# Side-chain edits in a minibinder against an HxlR-type protein

The target, an HTH hxlR-type domain-containing protein: MAKMTRKCSDSPSCSVDYAFRRIGGKYKGRILWSLNEYKVIRFGELGRVLADVTTKMLTQTLRELEKDDLIVRKVYHQVPPMVEYSLSETGMELIPFITHLKEWGDQKMAKAKSKKKESTLLS

The starting design, a 93-residue minibinder: MSEEEREREEIRRFNEKILKKLREDYRLLRRRYRKMRRIRDREKRRKRKRLAMILIELMLDVLDGLEREEPDNEDIRELKRMVEEMKRKVEAE

Here is the predicted structure of the unmutated complex.
């Protein structure tokens, strides 16, 4: 709970992730939020932020986001080649709403945590 | 004031803040809809329609949650109806 409140992208129970799953966007909310936080991130770094996501699923999800014009994939011509991801202009348009969704979900999860702690005892 | 009464007031106050933000999101959605109607490129228009539908569904999810907490709140119901109307307009494009 506390981890989700601070870094939504790190948690499978992230409220942004749950909303996106209902409309067919498994992992997409976590990726978009990560790109909002880090601005530009390499594939390997994104994999560490989303530790519960396999390389195959991360690659597939990034391809879907690129196809929808929500992220930009940039290849740097060096040896070995480096690939970076960032939000597109269209992807940036989702961020204010995702922020509002996160605020709403964080409040609901904070309420649930308080009741659980009170019930469990007080320790 | 009772604990239950205090909780309801906290819920109402927080929901009012979220509703204000959702109204801002609705105004952005309406502006995007008007721009989408002018797009001639079929692929670009399809992508903009997909974005609008994502925003609409996420907004309806939050509005459904607010409505469950405050079923008699007319402001929540009104915005939900407006977003549902926008959904129909976007789908027709």
């Amino acid at each position: 709970m506390a981890k989700m409140t601070r870094k939504c992208s790190d948690s499978p129970s992230c409220s942004v992730d749950y909303a996106f799953r209902r409309i067919g966007g498994k992992y997409k909310g976590r990726i978009l939020w990560s790109l909002n936080e880090y601005k530009v991130i390499r594939f390997g770094e994104l994999g560490r932020v989303l530790a519960d996501v396999t390389t195959k699923m991360l690659t597939q999800t990034l391809r879907e986001l690129e196809k929808d014009d929500l992220i930009v994939r940039k290849v740097y011509h060096q040896v070995p080649p480096m690939v970076e991801y960032s939000l597109s202009e269209t992807g940036m348009e989702l961020i204010p709403f995702i922020t509002h969704l996160k605020e709403w979900g964080d409040q609901k999860m904070a309420k649930a945590k308080s009741k659980k702690k009170e019930s469990t005892l007080l320790s | 004031m009772s604990e239950e009464e205090r909780e309801r007031e906290e819920i109402r106050r927080f929901n009012e803040k979220i509703l204000k933000k959702l109204r801002e999101d609705y105004r952005l959605l309406r502006r995007r809809y008007r721009k989408m109607r002018r797009i001639r490129d079929r692929e670009k228009r399809r992508k903009r329609k997909r974005l609008a539908m994502i925003l609409i569904e996420l907004m309806l999810d939050v509005l459904d949650g607010l409505e469950r907490e405050e079923p008699d709140n007319e402001d929540i119901r009104e915005l939900k109806r407006m977003v549902e109307e926008m959904k129909r307009k976007v789908e027709a494009e």

The site on the target is mostly helical. Its hydrophobic centre includes F20, I23, L94, F97, L101 and W104, bordered by polar and charged residues such as R22, E93, H100 and E103. The binder lays its first two helices across this surface. All structures and binding outcomes described here are computed, not measured.

## 1. D25->K

In binder helix 1, D25 rests against target F97 and hydrogen-bonds to target H100. What does lysine do here?

Result: Predicted affinity is far lower than for the start, and the binder cannot be placed reliably. Losing the hydrogen bond and adding a long, positive side chain may both contribute.

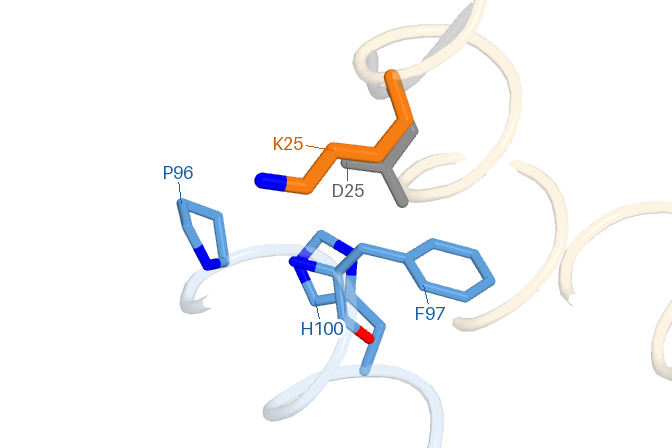
D25->K overlaid on the earlier pose, with the old side chain in gray, the new one in orange and target P96, F97 and H100 in blue. These views use one predicted model apiece and draw its polar contacts as dashes; the text counts only contacts that most of the models share.

## 2. D25->G

What if glycine removes the same side chain from beside target F97 and H100?

Result: This edit is expected to reduce affinity greatly, again leaving the binding mode uncertain. Glycine cannot crowd the target, so the missing aspartate contacts or a less stable helix are likelier causes.

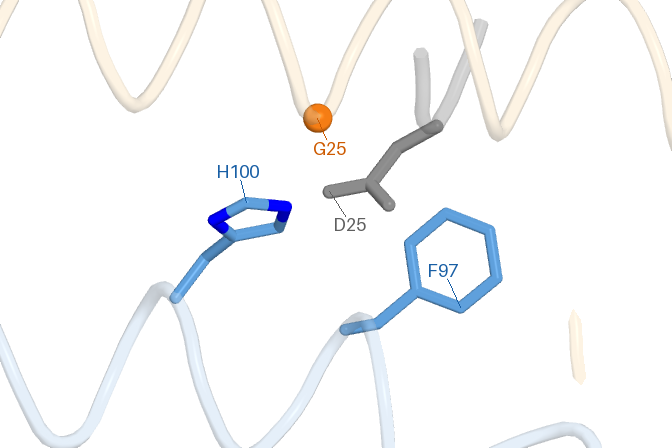
D25->G beside target F97 and H100.

## 3. D25->Y

Can tyrosine's aromatic ring take over from the aspartate at target F97 and H100?

Result: Predicted affinity is lower, and no dependable arrangement emerges. With three very different replacements falling short, the short hydrogen-bond acceptor itself seems to matter.

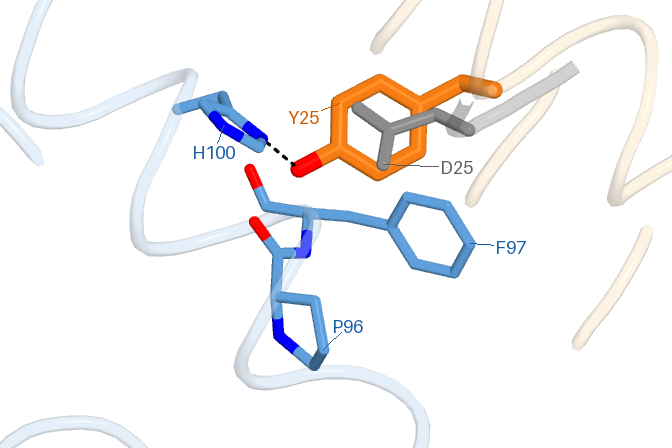
D25->Y with target P96, F97 and H100.

## 4. L55->A

In binder helix 2, L55 lies against target L94 and F97. How does the much smaller alanine fare?

Result: The edit is expected to enhance affinity greatly, and this variant becomes the best design so far. A55 still touches F97. Binder I54 now reaches target L94, binder R50 meets target D68, and binder R32 hydrogen-bonds to the backbone of target E93, although binder E7 loses its salt bridge to target K111. Leucine was probably too bulky to let its neighbours settle onto the surface.

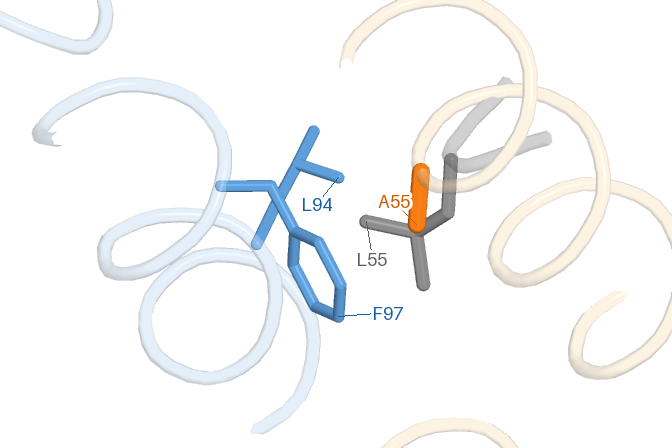
L55->A facing target L94 and F97.

## 5. R50->K

With A55 carried forward, R50 in binder helix 2 leans on target D68 and forms a salt bridge with it. Is lysine equivalent?

Result: Predicted affinity is lower. K50 keeps both interactions, while binder D25 loses its packing against target H100. The local contacts do not explain the preference for arginine.

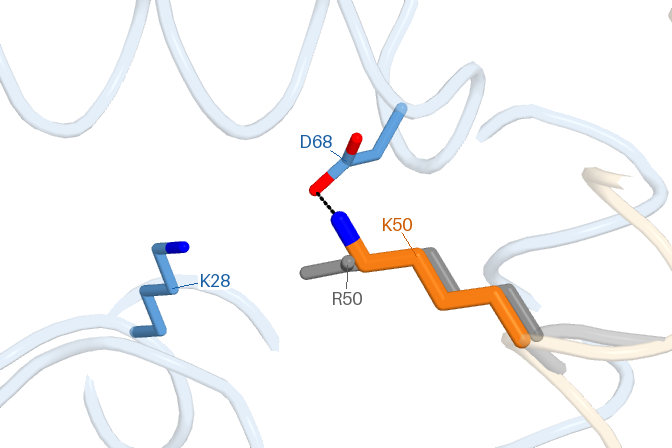
R50->K near target K28 and D68.

## 6. D61->F

D61 in binder helix 2 forms a salt bridge with target R22. What follows from exchanging its charge for a phenyl ring?

Result: Predicted affinity is higher, so F61 joins A55 in the best design so far. The ring contacts target Y18, A19, R22, L101 and W104. Elsewhere, binder K47 gains contact with target D69, and binder E57 loses its own salt bridge to target R22. Burying this largely hydrophobic patch apparently outweighs the lost charge pairs.

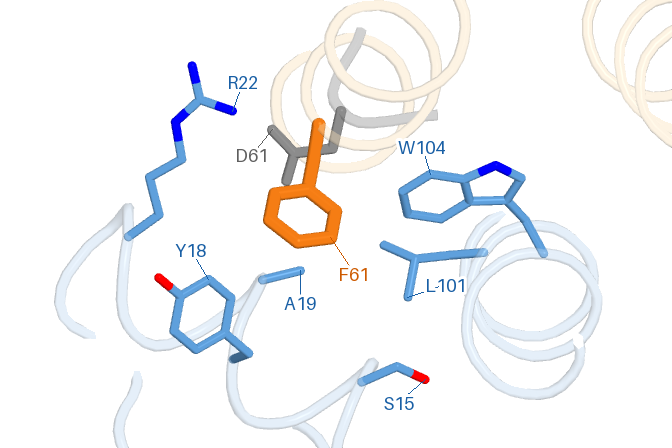
D61->F among target Y18, A19, R22, L101 and W104.

## 7. E69->W

Binder E69, late in helix 2, only grazes target W104 and K108. What happens with tryptophan in its place?

Result: A large reduction in affinity is expected, and the modelled complex is unreliable. This peripheral position may offer no pocket for a large ring.

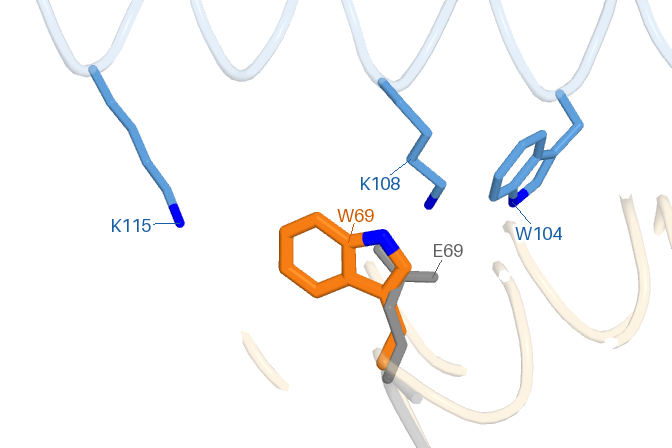
E69->W overlaid on the earlier pose, with target W104, K108 and K115.

## 8. K47->N

K47 in binder helix 2 touches D69 in a target loop. How does the shorter, neutral asparagine compare?

Result: Predicted affinity is far lower. N47 makes no lasting contact with the target, and the binder shifts position. Lysine's reach and positive charge may help hold this end of the helix by the acidic loop.

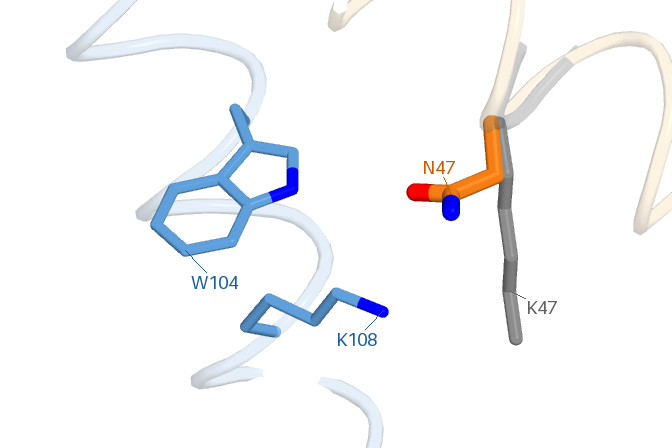
K47->N with the earlier binder overlaid on the new pose, showing target W104 and K108.

## 9. L58->V

Binder L58, in helix 2, nestles among target F20, F97, I98 and L101. Does a smaller hydrophobic residue suit this spot?

Result: Valine is expected to reduce affinity sharply, with no trustworthy placement of the binder. Being shorter and branched near the backbone, it probably underfills the pocket, and it also favors helices less than leucine does.

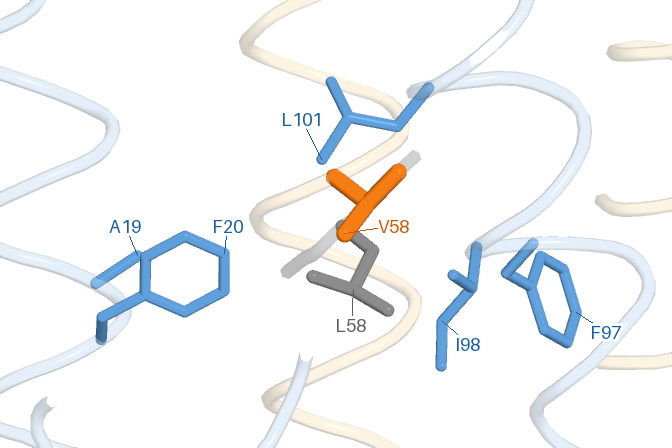
L58->V amid target A19, F20, F97, I98 and L101.

## 10. M59->W

Next along the binder helix, M59 sits against target F97. What is the effect of pairing that ring with tryptophan?

Result: The variant's predicted affinity is much lower, and its binding mode is unresolved. A rigid indole may not fit where flexible methionine does.

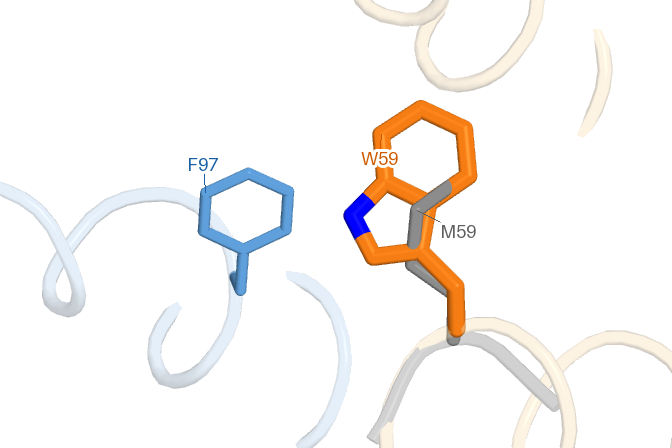
M59->W overlaid on the earlier pose, beside target F97.

## 11. V62->W

V62 in binder helix 2 contacts target L101 and W104. What does a larger hydrophobic surface do here?

Result: Affinity is predicted to fall steeply, and no convincing complex forms. Unlike F61 next door, this ring probably has too little room.

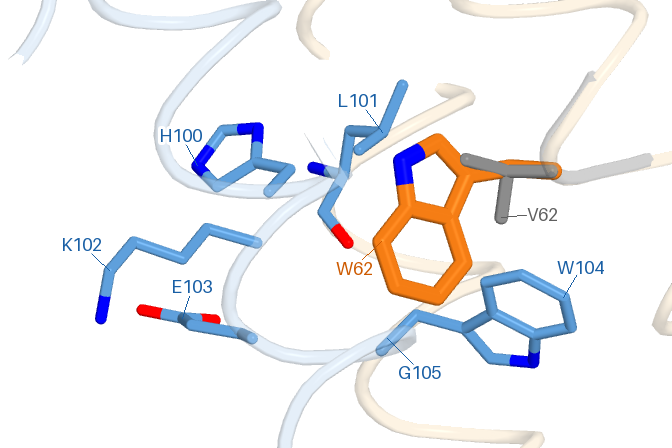
V62->W overlaid on the earlier pose, along target H100 to G105.

## 12. N15->T

N15 in binder helix 1 just brushes target W104. Does a change to threonine matter?

Result: Predicted affinity is far lower. T15 has no persistent target contact, binder I18 loses touch with target E103 and W104, and binder R32 loses its hydrogen bond to the target E93 backbone. The effect may be indirect, through the seating of helix 1.

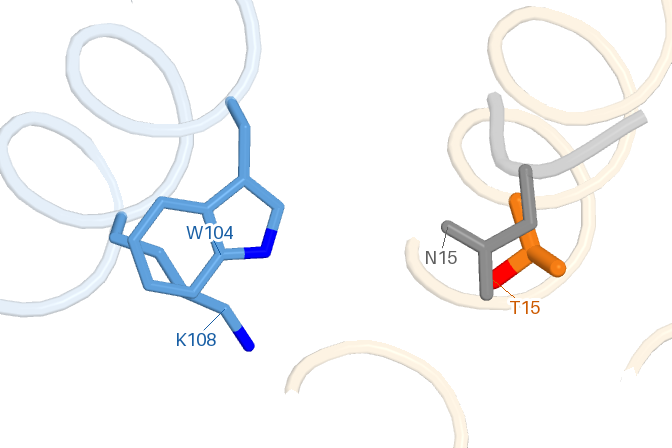
N15->T near target W104 and K108.

## 13. R32->N

R32 in binder helix 1 engages target E93 through packing, a salt bridge and a hydrogen bond to its backbone. What happens with asparagine?

Result: Predicted affinity is about the same, and R32 stays. N32 scarcely reaches E93, but binder L28 and L29 gain contacts with target P96 and F97 respectively, and binder E7 pairs with target K115. These gains may offset the loss.

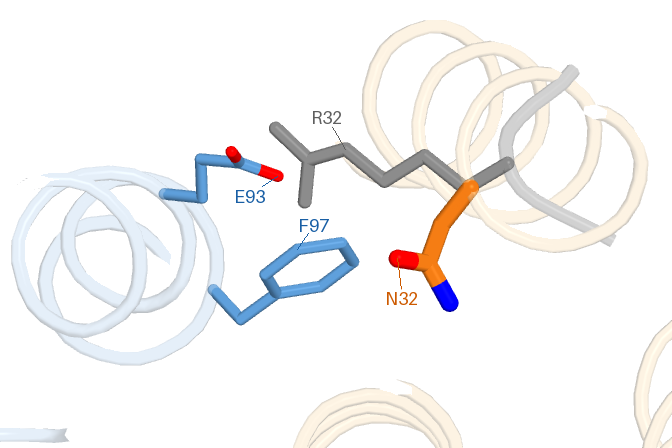
R32->N with target E93 and F97.

## 14. V62->P

How does proline fare in place of binder V62, against target L101 and W104?

Result: Little change in affinity is expected, and the edit is not kept. P62 preserves both contacts, with some rearrangement elsewhere, including a new contact from binder L29 to target F97. Proline often disturbs helices, but its compact size seems to fit where tryptophan's bulk does not.

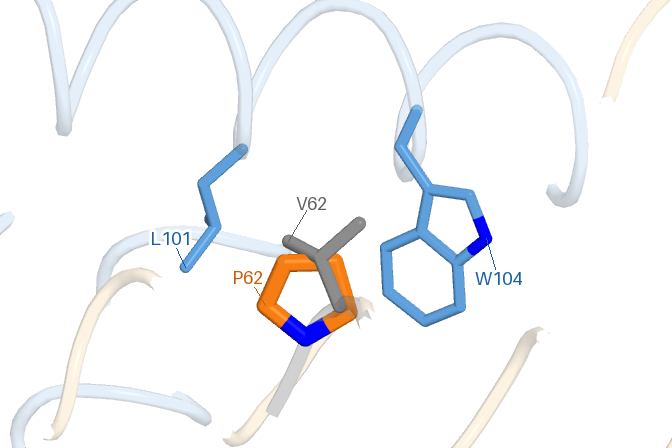
V62->P facing target L101 and W104.

## 15. L51->A

L51 in binder helix 2 lies across target T90, E93 and L94. What comes of trimming it to alanine?

Result: Predicted affinity holds roughly level, so L51 remains. A51 only skims target L70, T90 and L94, while binder L28 and L29 pick up target P96 and F97. Helix 1 may be compensating for the lost packing.

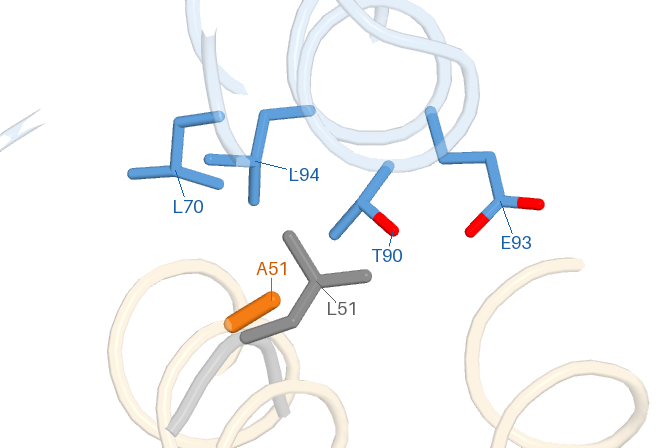
L51->A with target L70, T90, E93 and L94.

## 16. R48->S

R48 in binder helix 2 forms a salt bridge with target E93. How does a small, uncharged serine compare?

Result: The edit is expected to leave affinity much as it was and is not adopted. S48 has no stable target contact, and binder R32 loosens its hold on target E93. Binder K35 forms a new salt bridge with that glutamate, suggesting that nearby positive residues can substitute for one another.

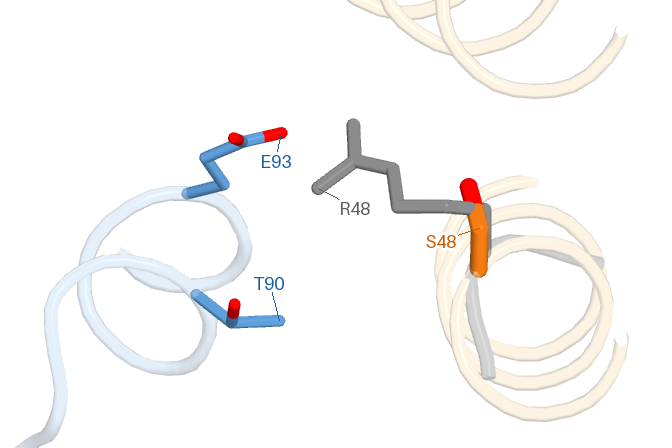
R48->S near target T90 and E93.

## 17. F14->W

F14 in binder helix 1 rests on target W104 and Q107. What does a larger aromatic ring change?

Result: Predicted affinity is essentially unchanged, and F14 is retained. W14 touches Q107 but no longer W104. This position appears to have room for either ring.

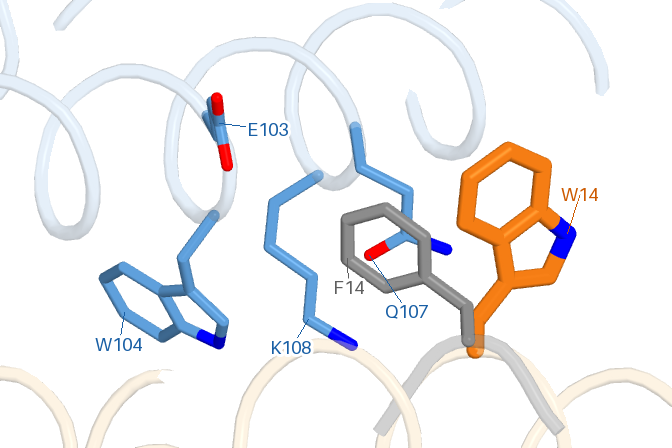
F14->W with target E103, W104, Q107 and K108.

## 18. D25->Y

With A55 and F61 in place, binder D25 contacts target F97 and H100 and still hydrogen-bonds to the histidine. How does tyrosine fare in this setting?

Result: Predicted affinity is far lower than for the best design so far, and the binder's position is again uncertain. The helix 2 edits do not seem to make the aspartate dispensable.

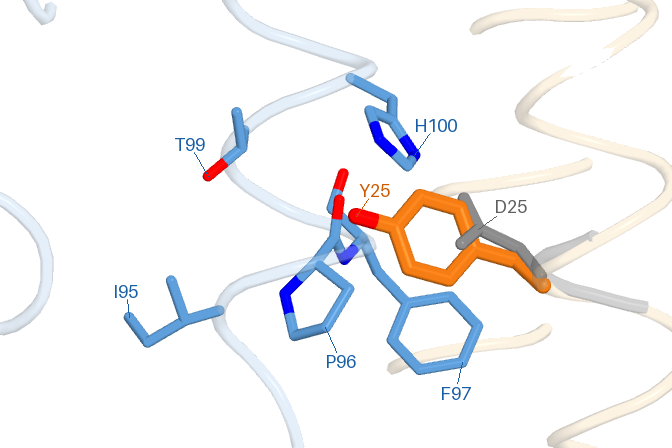
D25->Y overlaid on the earlier pose, with target P96, F97 and H100.

## The best design and what the target favors

The best design overall carries L55->A/D61->F, and its predicted affinity is far higher than that of the start.

Its sequence: MSEEEREREEIRRFNEKILKKLREDYRLLRRRYRKMRRIRDREKRRKRKRLAMIAIELMLFVLDGLEREEPDNEDIRELKRMVEEMKRKVEAE

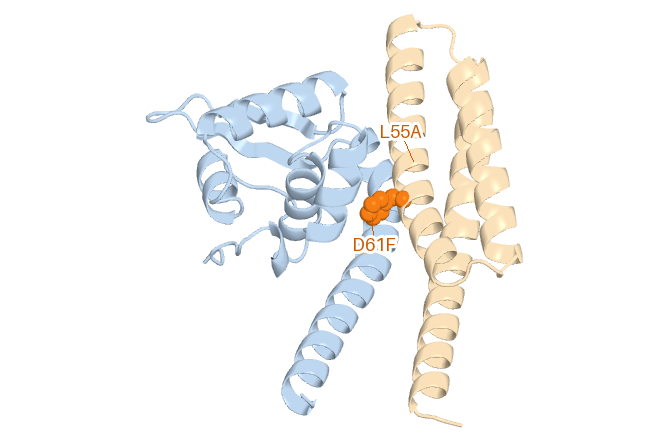
The final complex, with the target in pale blue, the binder in pale orange and the side chains that differ from the start as orange spheres.

The predictions favor hydrophobic side chains of carefully matched size along binder helix 2: a small alanine at 55 opposite target F97, leucine at 58 in the central pocket, methionine over tryptophan at 59, phenylalanine at 61 reaching target Y18 and W104, and a compact residue at 62.

Around this core, they favor binder D25 for its hydrogen bond to target H100, and the long, positive binder residues K47 and R50 beside target D69 and D68. Binder N15 is preferred to threonine despite its slight contact. Binder positions 14, 32, 48 and 51 tolerate the replacements tried, so visible contacts alone are a poor guide to a residue's importance.

The edits to avoid, by these predictions, are replacing the binder's D25, shortening its L58 or K47, and placing tryptophan at 59, 62 or 69.